# Substitution trials on a minibinder against YajD

The target was the putative HNH nuclease YajD.

Target sequence: MPSKPFKPCKSLGCNELTRDKYCAKHTEKEKETVRYYDKHIRNKSSRSFYNSRLWKDMRELIYRRDHGLCVQCRSKDIIKTGDVVDHIIPIRVDWSKRLEPTNLQTLCHACHNKKTKEDEKKTRK

Starting minibinder sequence: QNFKVDLGEYPSENALTSAFIVIAELMLKHPGSKKLYREVLRAFKKHEGRISKKIAKNFKKFLKAYKKGDEKKMMKYYKKIVRIAEREQ

Folding the sequences together gives this model.
């Protein structure tokens, strides 16, 4: 296989020569930068959806459907004001269900925090 | 049974009216609960000024019927609350 030519590391202020884009000292730093960029872009896409008119209209519809009450508390005969409208199946799992009323429920902060933690566990090995 | 009612500080008038209708339905499902009565009375006293006077008046009558175990009057005032809420939307 032909060798790549040596060139300066692309990390800011580094003059180390490498055959790759980054020298060995900066490879892990650039992996961290890629992870940050991926998280930032993904967060921007979610923010755009949650700021959309379609989402805001659906959120209001679901909040009225649920009487402004936490659905999970209500199933336990506890009447508690809802704080958020949340996806039953998270949008990162199935984007196509993001506006389906059957995939939406009103939750209080406590139930939302608990569900968020359980959803994160389901996506780990 | 873990009856608890916590309606927050500033629910909207429409949401608050809806919540009291749901509360009445819960009370119809669980007649004779002193705990449910106390929880609902506390929440009603806190929030009654933020719903219409007609609804508040009939909810007071609903609560009196609940305390007496008068399920016929409970249903009467529940239906009246629902009709008033539909007219006022």
């Amino acid at each position: 296989m032909p060798s790549k030519p040596f060139k300066p590391c692309k990390s800011l202020g580094c003059n180390e020569l490498t055959r790759d884009k980054y020298c060995a000292k900066h490879t892990e730093k650039e992996k961290e930068t890629v992870r940050y960029y991926d998280k930032h872009i993904r967060n921007k896409s979610s923010r755009s959806f949650y700021n959309s008119r379609l989402w805001k209209d659906m959120r209001e519809l679901i909040y009225r459907r649920d009487h402004g009450l936490c659905v999970q508390c209500r199933s336990k005969d506890i009447i508690k004001t809802g704080d958020v409208v949340d996806h039953i199946i998270p949008i990162r799992v199935d984007w196509s269900k993001r506006l389906e009323p059957t995939n939406l429920q009103t939750l209080c902060h406590a139930c939302h925090n608990k569900k968020t933690k359980e959803d994160e566990k389901k996506t780990r090995k | 049974q873990n009856f608890k009612v916590d309606l927050g500080e500033y629910p909207s008038e429409n949401a608050l009216t809806s919540a009291f209708i749901v509360i009445a339905e819960l009370m119809l499902k669980h007649p004779g609960s002193k705990k449910l009565y106390r929880e609902v009375l506390r929440a009603f006293k806190k929030h009654e000024g933020r719903i219409s006077k007609k609804i508040a008046k009939n909810f007071k009558k609903f609560l009196k019927a609940y305390k007496k175990g008068d399920e016929k009057k409970m249903m009467k005032y529940y239906k009246k609350i629902v009709r008033i809420a539909e007219r006022e939307q």

All structures and effects on binding were computational predictions, and none was measured.

## Trial 1. K4W/V5L

K4W/V5L, made in the starting design as the first template, was predicted to be severely damaging. In the binder's first strand, K4 had rested against target I78 and formed a main-chain hydrogen bond with target I79, while V5 lay against I79. The variant could not be placed reliably on the target. Larger side chains may have disturbed the pairing of the binder and target strands, although the two effects could not be separated. The template was kept.

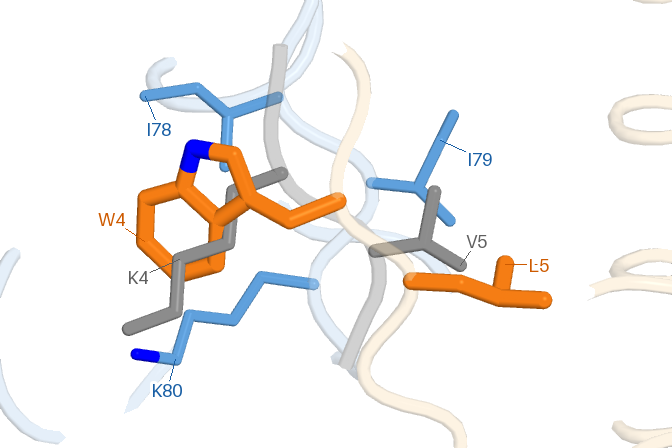
K4W/V5L near target I78, I79 and K80, with old side chains in gray, new ones in orange and target residues in blue. Throughout, dashed lines are the polar contacts of just the one model drawn; some don't hold up in repeat predictions, and the text doesn't count them.

## Trial 2. E13R

E13R was predicted to be tolerated, with essentially no change from the template. Neither glutamate nor arginine at this position in the binder's first helix made a persistent target contact, which probably explains why reversing the charge mattered so little. The substitution was not carried forward.

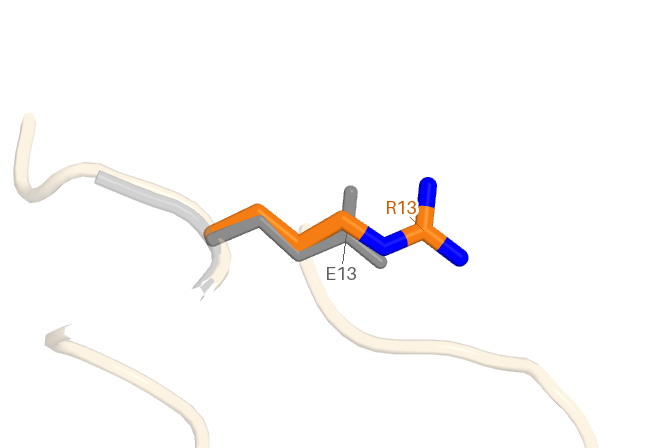
E13R, with the old binder superposed on the new pose and no target residue near enough to be drawn.

## Trial 3. V5W/S18Y

V5W/S18Y gave a large predicted loss and was discarded. Binder V5 had made nonpolar contact with target I79, and S18, in the binder's first helix, had sat against target H67 and hydrogen-bonded to it. With bulky aromatic residues at both positions, no dependable complex emerged. Crowding at either site was a plausible cause, as was loss of the short serine hydrogen bond.

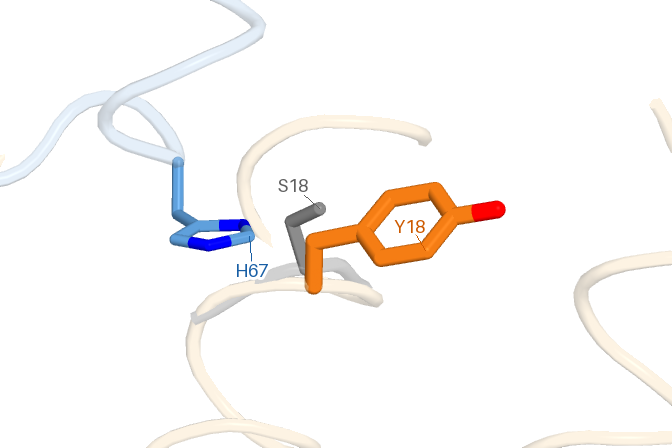
S18Y beside target H67, with the variant superposed on the template's pose.

## Trial 4. K4Y/I23K

For K4Y/I23K, the prediction was a severe loss. In the template, binder K4 had contacted target I78, and I23 had reached from the binder's first helix to target I79. The variant's position on the target was uncertain. Lysine at position 23 would bring a charge against a hydrophobic side chain, where shedding water is costly, but the tyrosine in the strand may also have contributed. Neither substitution was retained.

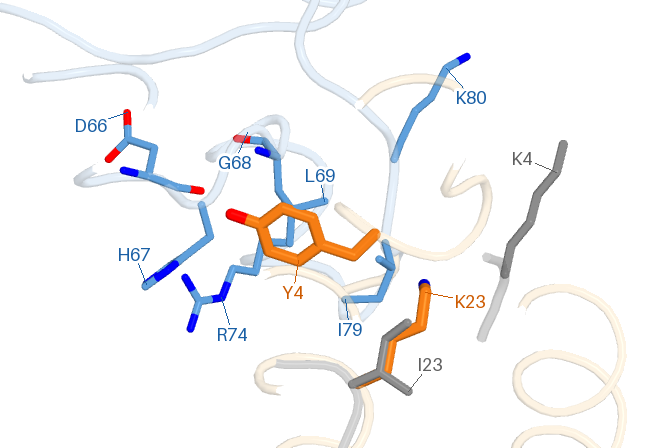
K4Y/I23K superposed on the template's pose, with target residues including H67, L69, R74, I79 and K80.

## Trial 5. L7V/L26V

L7V/L26V was predicted to be strongly damaging, leaving the template unchanged. Binder L7, in the loop after the first strand, had hydrogen-bonded through its backbone to target T81. L26, in the binder's first helix, had lain against target D77 and I79. No convincing binding mode was found for the variant. Valine is shorter than leucine and less favorable in helices, so it may have suited position 26 poorly, while its branching near the backbone could have altered the loop at position 7.

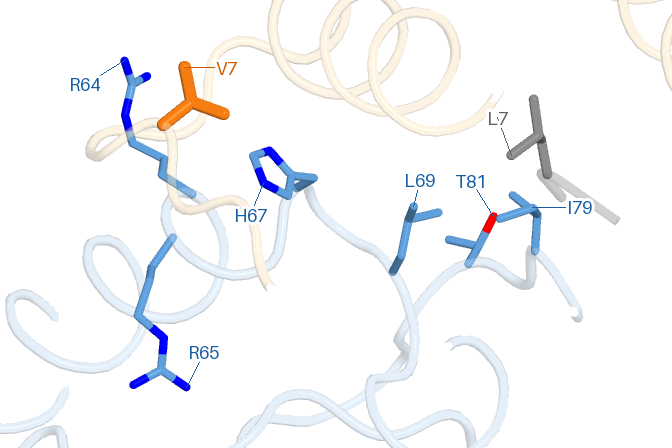
L7V superposed on the template's pose, with target residues including H67, L69, I79 and T81.

## Trial 6. D6E

D6E was predicted to be advantageous. Like the aspartate, the glutamate in the binder's first strand formed hydrogen bonds between its backbone and those of target I79 and T81. An additional hydrogen bond to T81 disappeared, but E6 formed a salt bridge with target K80, and binder Y10 came to rest against T81. The extra methylene group probably let the carboxylate reach the lysine without disturbing the strand pairing. The D6E variant became the template.

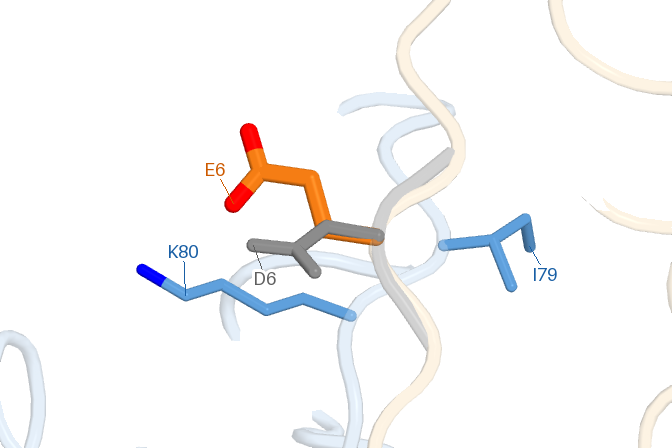
D6E beside target I79 and K80.

## Trial 7. F3K

F3K brought a predicted loss relative to the D6E template and was not kept. In the binder's N-terminal loop, F3 had lain against target D77, whereas lysine only grazed target I78. Binder K29 gained a salt bridge and H30 a hydrogen bond, both with target D77. However, the salt bridge from binder E6 to target K80 gave way to simple packing, and binder S18 lost its hydrogen bond to target H67. The new polar contacts apparently did not compensate for these losses and the removal of the aromatic ring.

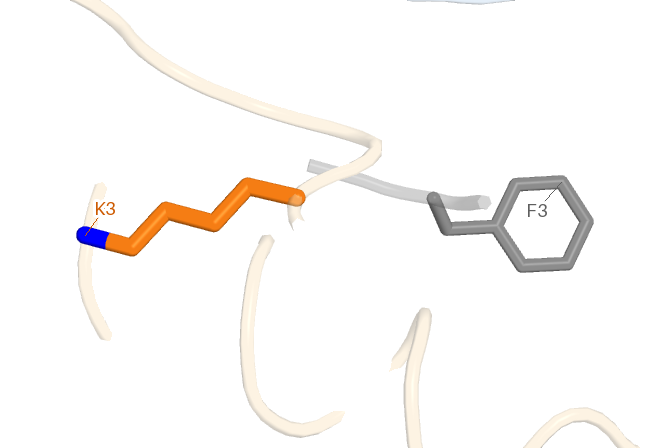
F3K, with the old binder overlaid on the new pose and no target residue within drawing range.

## Trial 8. V5M/L26R

With V5M/L26R, a large loss was predicted, and the template stood. Binder V5 and L26 had converged on target I79 from the strand and the helix, with L26 also touching target D77. Although arginine could in principle pair with that aspartate, the variant had no well-defined placement on the target. Disruption of the hydrophobic cluster around I79 was a likely explanation, but it could not be assigned to either substitution alone.

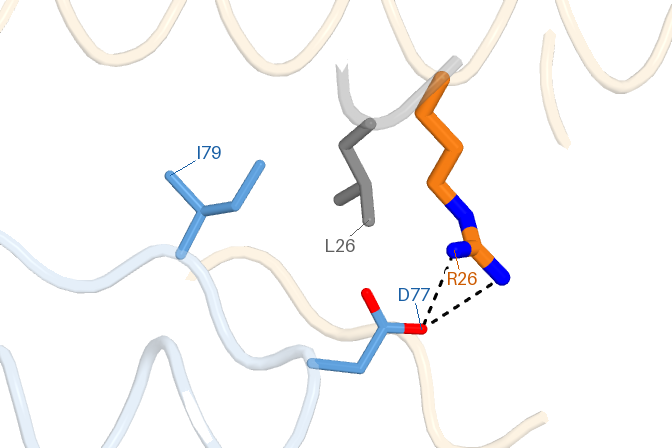
L26R beside target D77 and I79.

## Trial 9. N2I/P11W

N2I/P11W was predicted to be highly damaging. Both positions lay in binder loops. N2 had only brushed target D77 and I78, and isoleucine made similarly faint contact with these and target K76. P11 had rested against target Y63, whereas tryptophan hydrogen-bonded to Y63 and spread across target G68, L69 and T81. Binder Y10 meanwhile lost its hydrogen bond to the backbone of target G68. Given the broader footprint of the tryptophan, the contacts did not readily explain so large a loss. The pair was discarded.

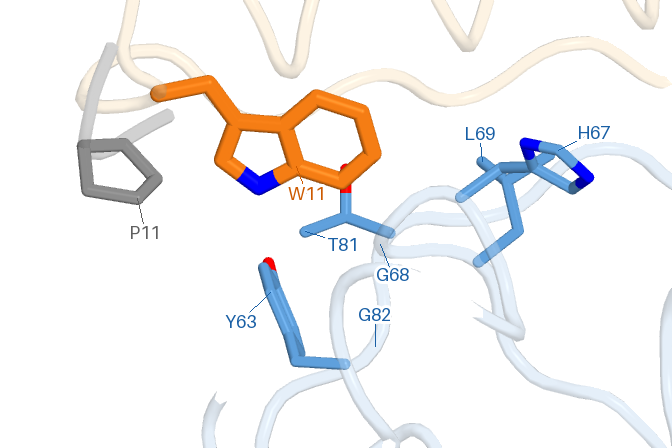
P11W, with the old binder superposed on the new pose, near target residues including Y63, G68, L69 and T81.

## Trial 10. L7F

L7F resulted in a predicted loss and was not retained. In the current template, this binder loop residue had made only glancing contact with target L69, I79 and T81. Phenylalanine settled more firmly against I79 but no longer touched the other two. The rigid ring may have fitted the site less well than leucine, although the contacts offered no clear cause.

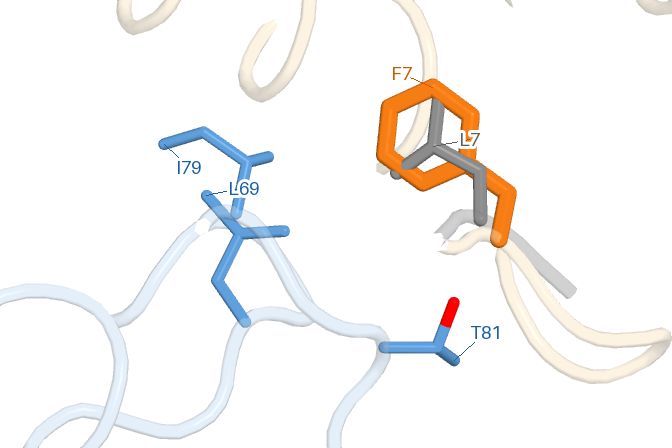
L7F near target L69, I79 and T81.

## Trial 11. Y10V/A19I

Y10V/A19I produced a predicted gain. Binder Y10, a loop residue, had contacted target G68 and T81 and hydrogen-bonded to the G68 backbone, whereas valine only skimmed T81. In the binder's first helix, isoleucine kept the contact that A19 had made with target L69. Elsewhere, binder E6 added packing against target K80 and binder L7 against target T81, while binder S18 kept only its hydrogen bond to target H67.

Isoleucine may have offered L69 more hydrophobic surface, and valine may have let the loop settle, but this trial did not separate the two. The variant, now carrying D6E/Y10V/A19I, became the template.

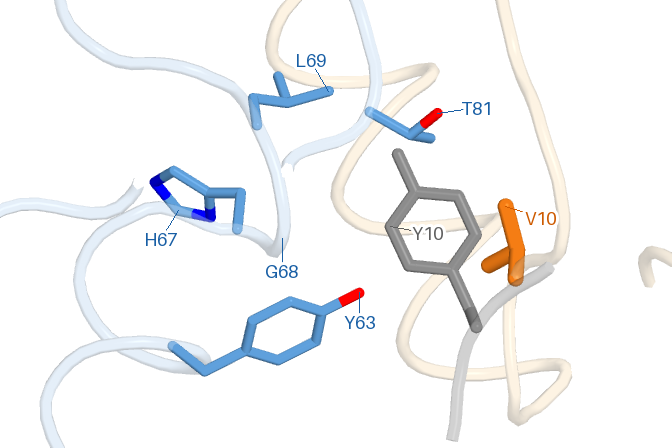
Y10V near target Y63, H67, G68, L69 and T81.

## Trial 12. V10Y/E13R

V10Y/E13R was predicted to be damaging and was set aside. The light contact between binder V10 and target T81 disappeared, and the restored tyrosine recovered none of its earlier contacts. Binder position 13 again made no lasting contact with either side chain. Because E13R alone had been neutral in the starting design, the tyrosine was the likelier cause.

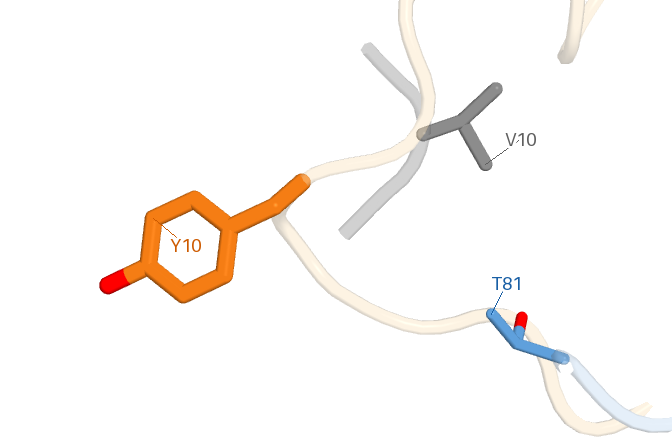
V10Y near target T81.

## Trial 13. V10Y

V10Y alone gave a predicted loss, so the template kept its valine. Tyrosine again found no stable partner in place of the slight contact with target T81. This reversion isolated binder position 10 and showed that valine was favored over tyrosine when I19 was present. As valine itself scarcely reached the target, its benefit was probably indirect, perhaps through the shape of the loop.

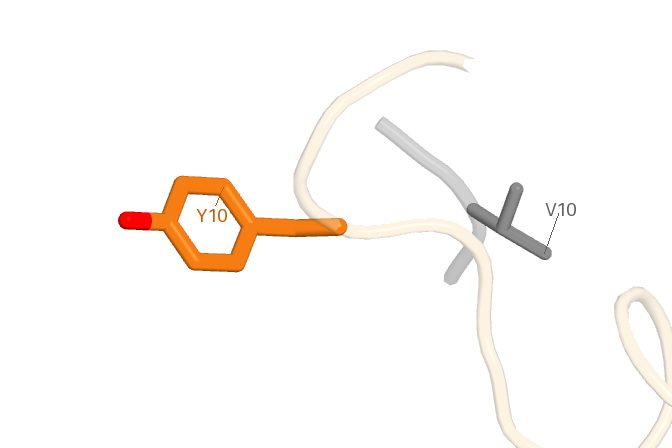
V10Y, with the old binder superposed on the new pose and no target residue close enough to show.

## Trial 14. E6V/L26R

E6V/L26R led to a large predicted loss. Valine at binder position 6 preserved the main-chain hydrogen bonds with target I79 and T81 and still touched target K80, but could not form the salt bridge. Arginine at binder position 26 formed a salt bridge with target D77, replacing the packing of leucine against D77 and I79. Binder F3 gained contact with I79, while binder V22 lost contact with target L69.

The new ion pair evidently did not offset what was removed. Both variants containing L26R fared very poorly, suggesting a preference for leucine, although L26R was never tested alone. The template was unchanged.

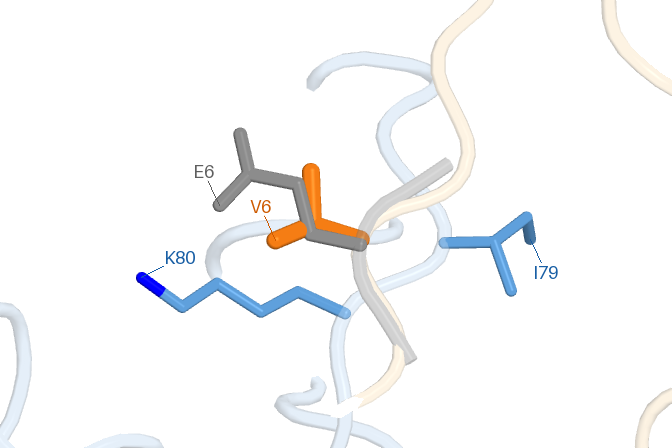
E6V beside target I79 and K80.

## Trial 15. R83K

R83K was predicted to be neutral and was not adopted. Neither side chain at this position in the binder's fourth helix engaged the target consistently. The exchange also conserved the positive charge, in keeping with its negligible effect.

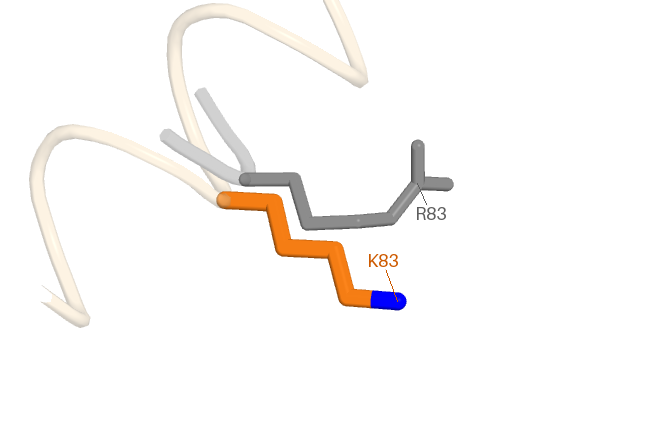
R83K, with no target residue near enough to be drawn.

## Trial 16. F3L/S18N

For F3L/S18N, the predicted effect was damaging. Leucine in the binder's N-terminal loop only grazed target D77, where phenylalanine had fitted closely. Asparagine in the first helix lost the hydrogen bond made by serine and hardly reached target H67. A new salt bridge between binder K29 and target D77 seemed insufficient to compensate. Either substitution could have been responsible, and neither was kept.

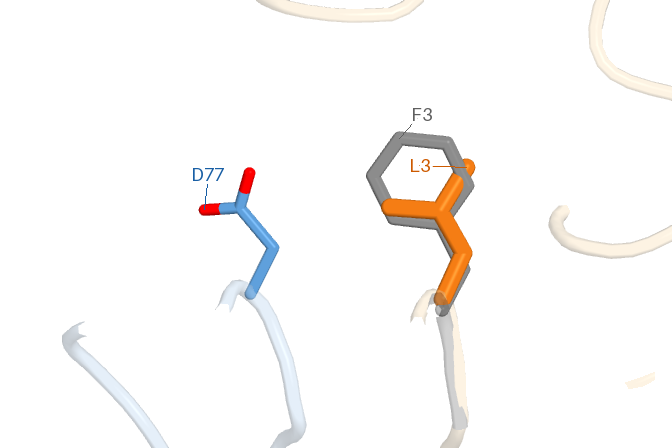
F3L beside target D77.

## Final design and interface preferences

The best design was the D6E/Y10V/A19I variant from trial 11. It showed a large predicted gain over the starting design, and its interface was modelled with confidence.

Final minibinder sequence: QNFKVELGEVPSENALTSIFIVIAELMLKHPGSKKLYREVLRAFKKHEGRISKKIAKNFKKFLKAYKKGDEKKMMKYYKKIVRIAEREQ

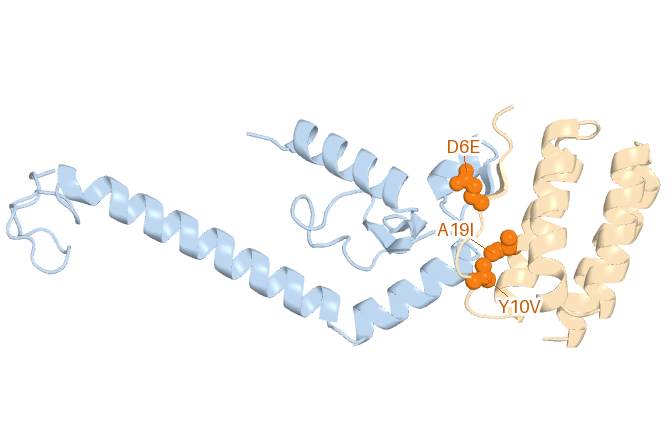
The whole final complex, with the target in pale blue, the binder in pale orange and the side chains changed by D6E/Y10V/A19I as orange spheres.

The predictions favored a binder whose first strand paired with the backbone of target I79 and T81 through positions 4 and 6, followed by a loop in which L7 rested against T81 and the G8 backbone hydrogen-bonded to it. At binder position 6, glutamate, which reached target K80, was preferred to aspartate. At position 10, valine was preferred to tyrosine alongside I19.

The favored design surrounded target I79 with aliphatic side chains at binder positions 5, 23 and 26. Binder I19 and V22 covered target L69, with V22 also meeting target H67 and R74, although the separate contribution of A19I was not established. A small hydrogen-bonding residue, binder S18, faced target H67, while target D77 received aromatic packing from binder F3 and a hydrogen bond from binder H30.

The predictions argued against lysine at binder position 3 and phenylalanine at position 7. On the evidence of paired substitutions only, they also disfavored large aromatics at positions 4, 11 and 18, larger residues at 5, positive charge at 23 or 26, and valine in place of the leucines at 7 and 26. The exchanges at noncontacting positions 13 and 83 offered nothing, and added salt bridges to target D77 brought no predicted gain when existing packing or polar contacts were lost with them.